User: The target is a lasso peptide biosynthesis PqqD family chaperone from Gammaproteobacteria, possibly one domain of it.

Target sequence: MSELTLDCKLRRKPDQIFTDMDGDTVMMVPETGNYFGISGTGSRIWELLEAPQSITDIVEQICNEYEVTEQQCQQDTLSFCQSLVDNQLVDIQS

Starting antibody Fv, numbered sequentially along each chain: VH: QVQLQQSGPELEKPGASVKISCKASGYDITKSIMNWVKQSHGKSLEWIGLIIDKEDFRSYNQKFRGKATLTVDKSSSTAYMDLLSLTSEDSAVYFCARMAPSYLSLDYWGSGTPVTVSS VL: DIELTQSPAIMSASPGEKVTMTCSASSSVNRLHWYQQKSGTSPKRWIYDASNLASGVPGRFSGSGSGNSYSLTISSVEAEDDATYYCQQTNSGPQTFGSGTKVEIK

Folding the sequences together gives this model.
């Protein structure tokens, strides 16, 4: 798997089953049979990925909305988005 | 406080059907994922399936497809499981259990409904 | 389906002893939980996501592990710990449980 870079654009794959539970997100992936629970900033990132977003744009949005350093935000967002790609929850846009 | 109160014991004949209820209190049943679990003689636990009512979504263990049907009545805050075409292999205790969102554990369990299918 | 193999099936312990039980998964899992069930009652969430104690669980309990191998440890057993402990994975559907470890306190 290629490592993501800040320039990568991501978008949710269609047809994922997910539900909001008081700000937390539970997802069930038909292709793999896997379940995921997401909370906090991860749920917000998932919302943003309804439309194509670069990781740079995600980091900017999260830093504006949460009390985190830009460096920590970049690191956490890259790691989280990598997990979304690895679990086939998002597509990398061209 | 979250509580899941299940209907009482059932004694049925082979071929019959039963509907088990699980009344949720202390939270909004429509904002949760309800699971159902079978506990057979000698402790074996089997996941039957789950329902996400607000998404109109159900997922079943393939072993229970055609056997179990999951529904929710929002107005009474009650989840239901129908078991069809009962055989002696369906004799067990059946639990409802709520799924916690961030770690996907079953954080609250119902009281259990014993079902006995006579021969 | 992901099979969970618990060991041992039954163990005896005297108050004050340390006990450890294991749960092995047939495939790597990220979401592994433990439930305590006393005879005639419903299971209770005991340890979630490998190592987090549920509310009200005594500090003598701990959980550890990742991937294919998980354990539950009671550092110094007490009479109230007499129960069956089940592991569960919620990594993938169908969700699956181990067959349980029954702890009998002498």

Reply: The structures and binding effects described here may be plausible, but all are computed rather than measured.

User: The first step combines heavy-chain E55T and light-chain T90V. What happens?

Reply: Heavy-chain E55 hydrogen-bonds to and rests against target T19, while light-chain T90 grazes target Y35. The variant ranks far worse, with no reliable binding pose. Shortening the glutamate may break its hold on T19, but either mutation could be responsible. The starting design remains the reference, the best so far, on which each step builds.

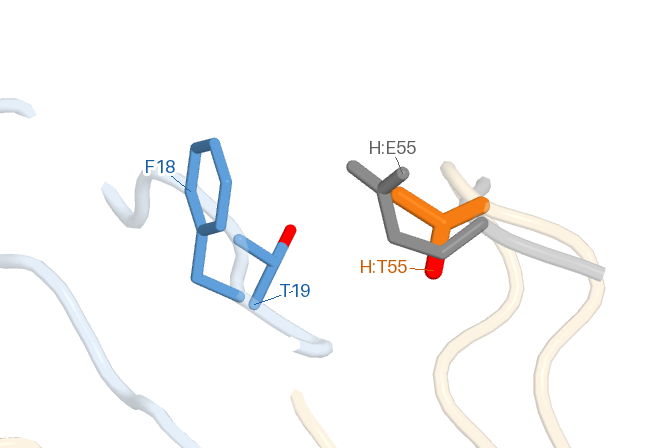
Heavy-chain E55T is overlaid on the earlier design's pose, with the old side chain gray, the new one orange, and target F18 and T19 blue. Each close-up shows one of several predicted models, with close polar atoms joined by dashes; the discussion ignores those that don't recur across predictions.

User: What about light-chain S92R with G93P?

Reply: S92 hydrogen-bonds to target N34, and G93 pairs backbone to backbone with target G33. The predicted loss is large, and the complex cannot be placed confidently. Proline might disrupt pairing with this target strand, though the step cannot separate the two mutations.

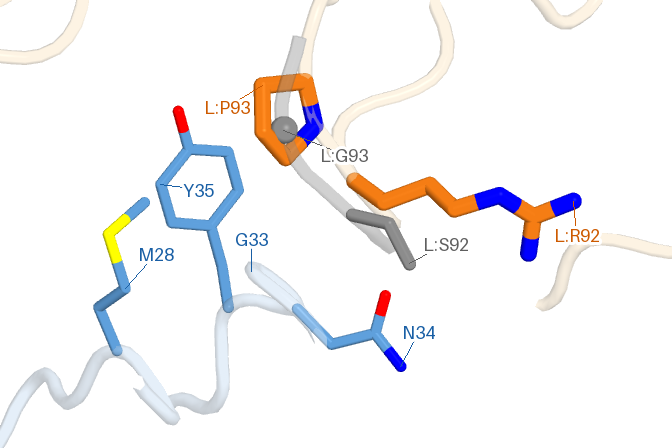
Light-chain S92R and G93P are shown with target M28, G33, N34 and Y35.

User: How does heavy-chain I33W fare?

Reply: I33, in CDR-H1, lies against target T19, M21 and V26. The modelled interface deteriorates. Tryptophan hydrogen-bonds to T19 and reaches target V26, M27, M28 and Y35, but leaves M21. The salt bridge from heavy-chain K31 to target D22 also disappears, suggesting that the bulky ring displaces neighboring contacts.

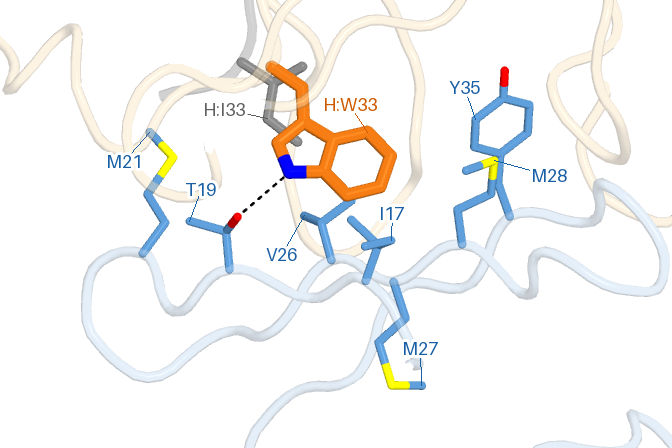
Heavy-chain I33W is shown among target T19, M21, V26, M28 and Y35.

User: And heavy-chain E55K together with P101L?

Reply: E55 bonds to target T19, and P101, in CDR-H3, sits against target M21 and D24. This pair comes out far behind in the prediction. Charge reversal or a looser loop could be the cause, but there is no trustworthy pose to consult.

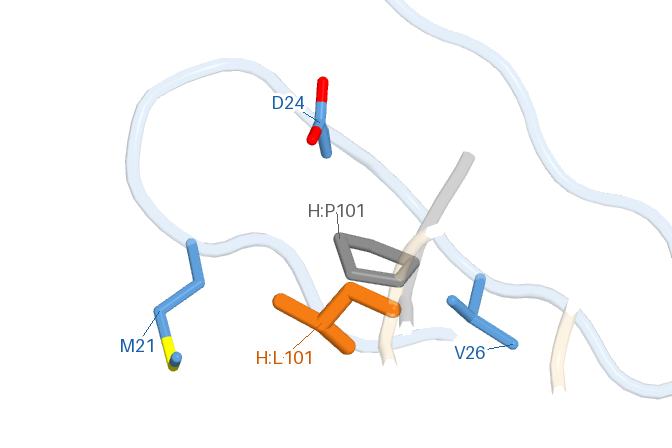
Heavy-chain P101L appears beside target M21, D24 and V26.

User: What do heavy-chain I52N and light-chain T90H do?

Reply: Heavy-chain I52 contacts target T19 and M28, whereas light-chain T90 only brushes target Y35. The combination is computed to be strongly unfavorable and yields no dependable pose. Asparagine may suit the methionine surface poorly, or histidine may crowd the tyrosine.

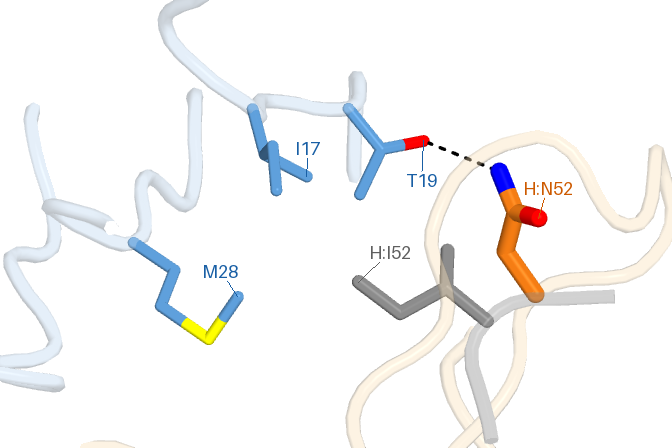
Heavy-chain I52N is drawn with target I17, T19 and M28.

User: How about heavy-chain L50R plus light-chain R31Y?

Reply: Heavy-chain L50 leans on target M28, and light-chain R31 just reaches target G37. The result is a large predicted loss, with the binding geometry unresolved. Burying a charge beside methionine is a plausible cost, although the light-chain mutation may contribute.

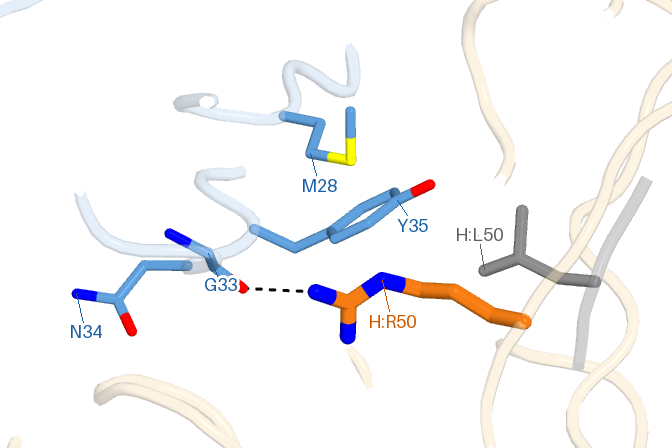
Heavy-chain L50R appears with target M28, G33, N34 and Y35.

User: What happens with heavy-chain I33S?

Reply: The isoleucine covers target T19, M21 and V26. Serine ranks far worse, and no convincing pose emerges. A small polar side chain probably leaves this largely hydrophobic patch unfilled.

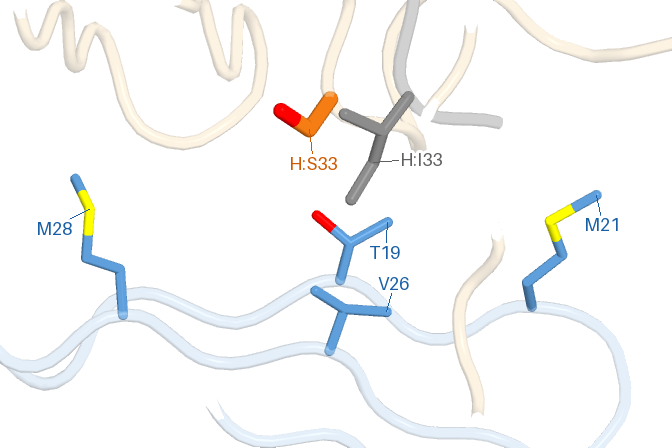
Heavy-chain I33S is shown against target T19, M21, V26 and M28.

User: And heavy-chain P101I with light-chain S92H?

Reply: Heavy-chain P101 touches target M21 and D24, and light-chain S92 bonds to target N34. The modelled interface deteriorates sharply, leaving the new contacts uncertain. Both proline replacements so far accompany losses, hinting that its rigidity matters, but neither occurs alone.

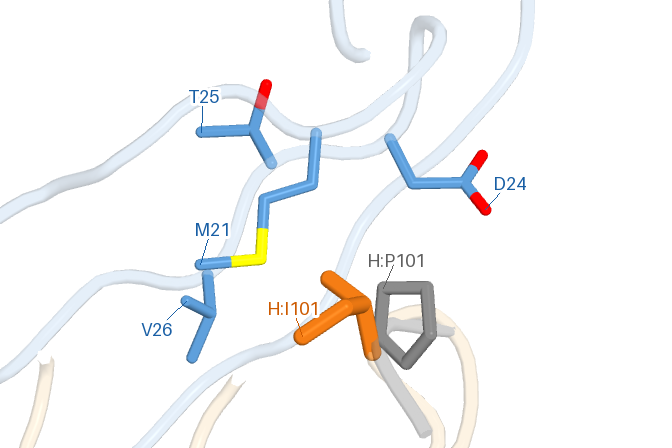
Heavy-chain P101I is drawn near target M21, D24, T25 and V26.

User: What does light-chain G93P do by itself?

Reply: G93, in CDR-L3, makes the backbone hydrogen bond with target G33. Proline alone comes out far behind in the prediction, without a credible pose. It lacks an amide hydrogen and restricts backbone shape, either of which could spoil the pairing. This mutation would suffice to explain the earlier loss alongside light-chain S92R.

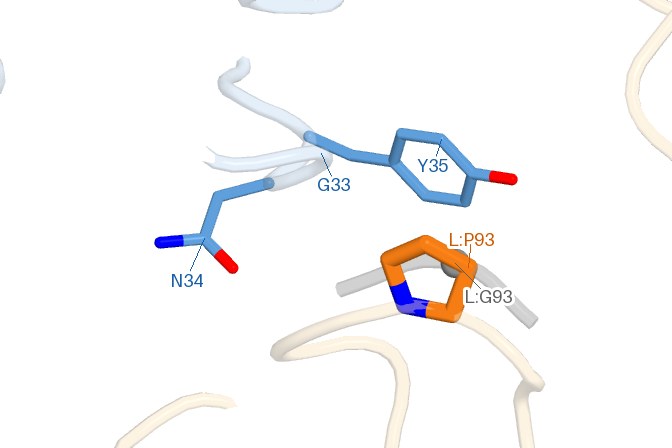
Light-chain G93P appears beside target G33, N34 and Y35.

User: How about heavy-chain F57W with light-chain S92R?

Reply: Heavy-chain F57, in CDR-H2, rests on target I17 and M28, and light-chain S92 bonds to target N34. The pair ranks better and becomes the reference. Tryptophan keeps both hydrophobic partners, arginine lies along N34 without the hydrogen bond, and light-chain Q95 gains a hydrogen bond to target Y35. Meanwhile, heavy-chain I52 leaves M28, and heavy-chain E55 loses its bond to target T19. The larger side chains may cover the surface more fully, but neither can be credited individually.

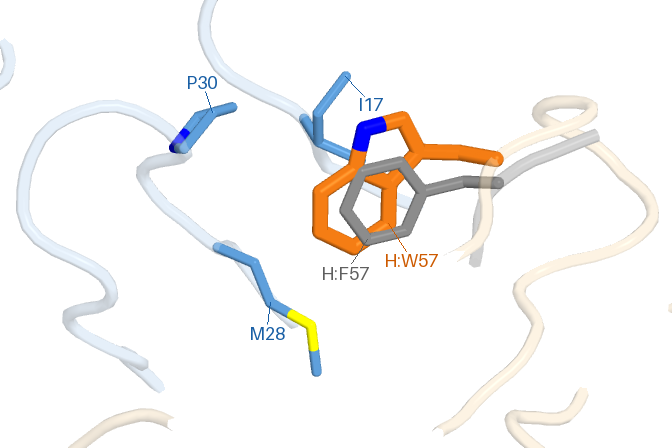
Heavy-chain F57W is shown with target I17, M28 and P30.

User: From there, what do heavy-chain L50D and S102A do?

Reply: L50 contacts target M28, while S102 skims target D24. Together they are computed to be unfavorable and are not kept. Aspartate trades M28 for contact and a hydrogen bond with target Y35, and alanine still hardly meets D24. Among other rearrangements, heavy-chain I33 loses target M21, and heavy-chain K54 loses its bond to the target D20 backbone. A charge in hydrophobic surroundings may cost more than the new bond returns, though its effect is not isolated.

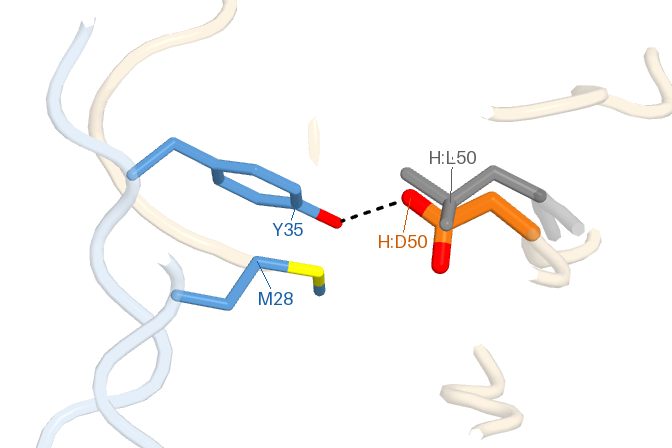
Heavy-chain L50D is drawn with target M28 and Y35.

User: And heavy-chain S102V?

Reply: S102, in CDR-H3, makes only glancing contact with target D24. The modelled interface improves, so this variant is the new reference. Valine settles against D24, probably because its branched side chain fills space that serine and alanine leave open.

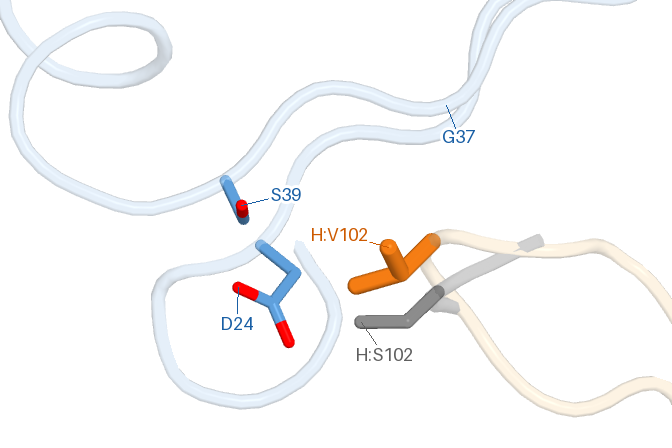
Heavy-chain S102V appears near target D24, G37 and S39.

User: What comes of heavy-chain K54H?

Reply: K54, in CDR-H2, hydrogen-bonds to the backbone of target D20. Replacing it brings a large predicted loss. The pose shifts, histidine merely grazes target T19, and heavy-chain E55 no longer rests on that threonine. Histidine likely lacks the reach to replace lysine's bond.

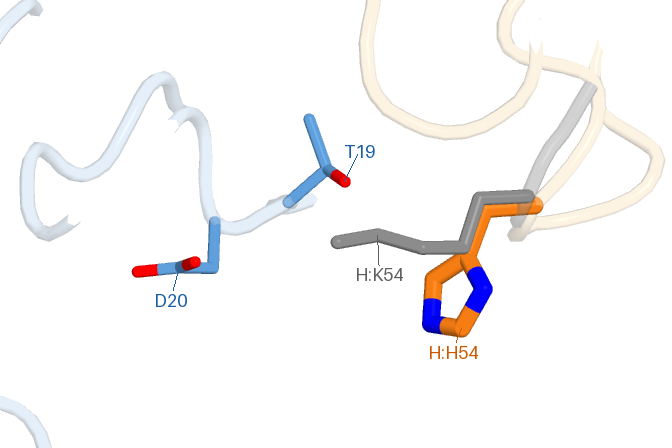
Heavy-chain K54H is shown beside target T19 and D20.

User: How does heavy-chain I33F compare with the reference?

Reply: In the reference, I33 touches target T19, M21, V26 and M28. Phenylalanine ranks worse. It exchanges M21 for target I17, and despite some new contacts nearby, heavy-chain L50 loses M28 and heavy-chain K54 loses target D20. Taken with tryptophan and serine, this suggests a space suited to a medium-sized aliphatic side chain.

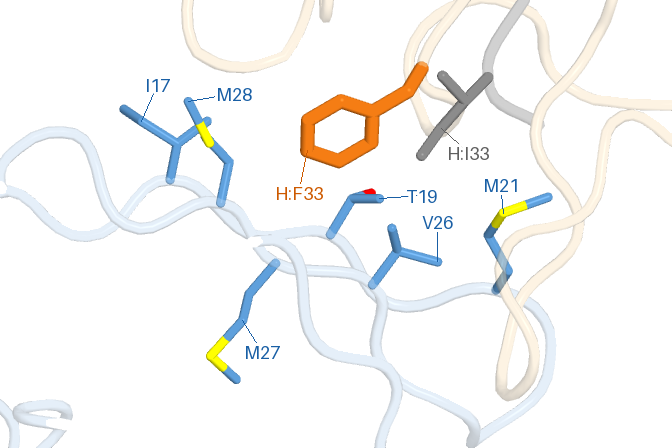
Heavy-chain I33F is drawn among target I17, T19, M21, V26 and M28.

User: What about heavy-chain L50A?

Reply: L50 lies against target M28. Alanine is computed to be highly unfavorable, with no well-defined pose. Since it adds no charge, the likely cause is lost hydrophobic bulk, which could also contribute to the arginine and aspartate results.

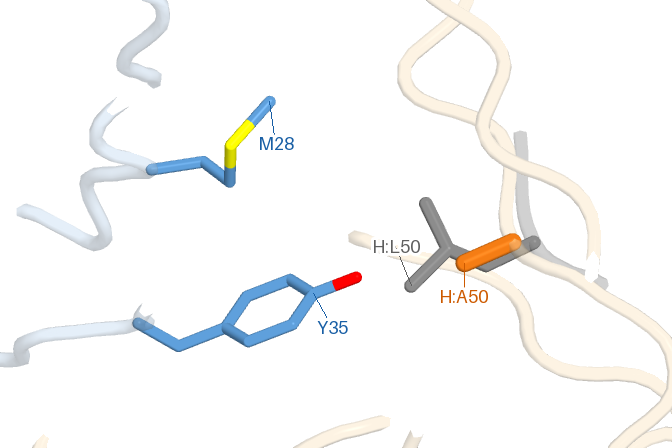
Heavy-chain L50A appears with target M28 and Y35.

User: And heavy-chain K31N combined with P101K?

Reply: K31 forms a salt bridge with target D22, and P101 contacts target M21 and D24. The variant comes out behind in the prediction. Asparagine hydrogen-bonds to D22, while the new lysine keeps proline's partners, bonds to the M21 backbone and forms a salt bridge with D24. Heavy-chain I33 loses target T19. These contacts do not clearly explain the loss, though giving up the original salt bridge or proline's stiffness may matter.

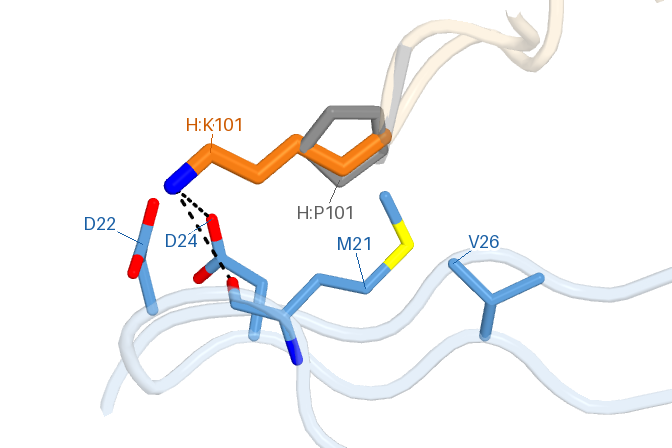
Heavy-chain P101K is shown with target M21, D22, D24 and V26.

User: What does light-chain G93V do?

Reply: G93 pairs with the backbone of target G33. Valine gives a predicted loss. It preserves that bond and adds contact with target G33 and Y35, but heavy-chain M99 loses its contact with Y35, and light-chain Q95 its hydrogen bond there. As with proline, the position seems to lack room or backbone freedom for the replacement.

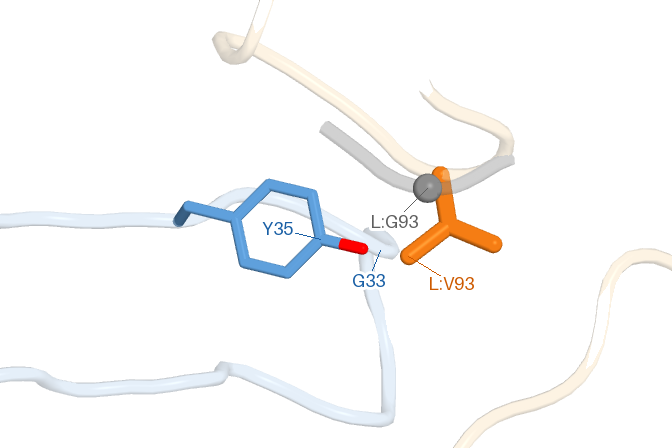
Light-chain G93V is drawn beside target G33 and Y35.

User: Which design is best overall?

Reply: The one carrying heavy-chain F57W and S102V with light-chain S92R. It ranks far better than the start, and its interface is predicted with moderate confidence.

Final sequence: VH: QVQLQQSGPELEKPGASVKISCKASGYDITKSIMNWVKQSHGKSLEWIGLIIDKEDWRSYNQKFRGKATLTVDKSSSTAYMDLLSLTSEDSAVYFCARMAPVYLSLDYWGSGTPVTVSS VL: DIELTQSPAIMSASPGEKVTMTCSASSSVNRLHWYQQKSGTSPKRWIYDASNLASGVPGRFSGSGSGNSYSLTISSVEAEDDATYYCQQTNRGPQTFGSGTKVEIK

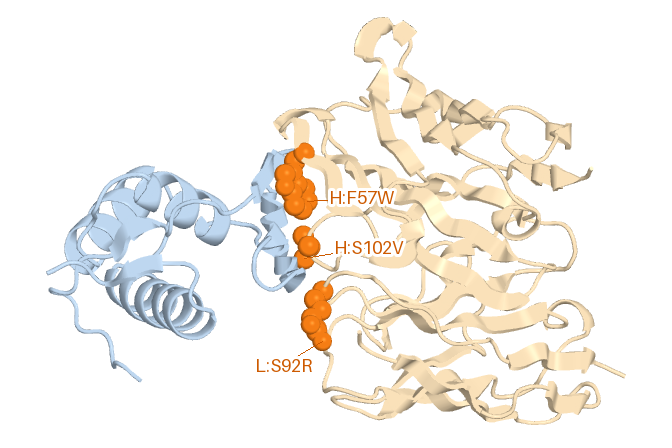
The final complex shows the target in pale blue and the binder in pale orange, with side chains that differ from the start as orange spheres.

User: So what does this target want from a binder?

Reply: The predictions favor closely fitted hydrophobic cover over target I17, M21, V26, M28 and Y35. On the heavy chain, that means medium aliphatic residues at I33 and L50 and an aromatic at 57, where tryptophan comes out ahead together with light-chain R92. Heavy-chain M99 and L104 also cover Y35, though neither is varied. Beside target D24, valine is favored at heavy-chain 102, and keeping P101 looks prudent, on the evidence of paired mutations only.

Polar contacts surround that patch in the model: heavy-chain K31 with target D22, heavy-chain K54 with the target D20 backbone, and heavy-chain E55 with target T19, a hydrogen bond present again in the final design. Light-chain N91 and G93 pair with the backbone of target Y35 and G33, and light-chain Q95 also bonds to Y35.

The predictions disfavor aromatics or serine at heavy-chain 33, shrinking or probably charging heavy-chain 50, histidine at heavy-chain 54, and proline or valine at light-chain 93. They favor added contact that leaves the core fit and backbone bonds intact.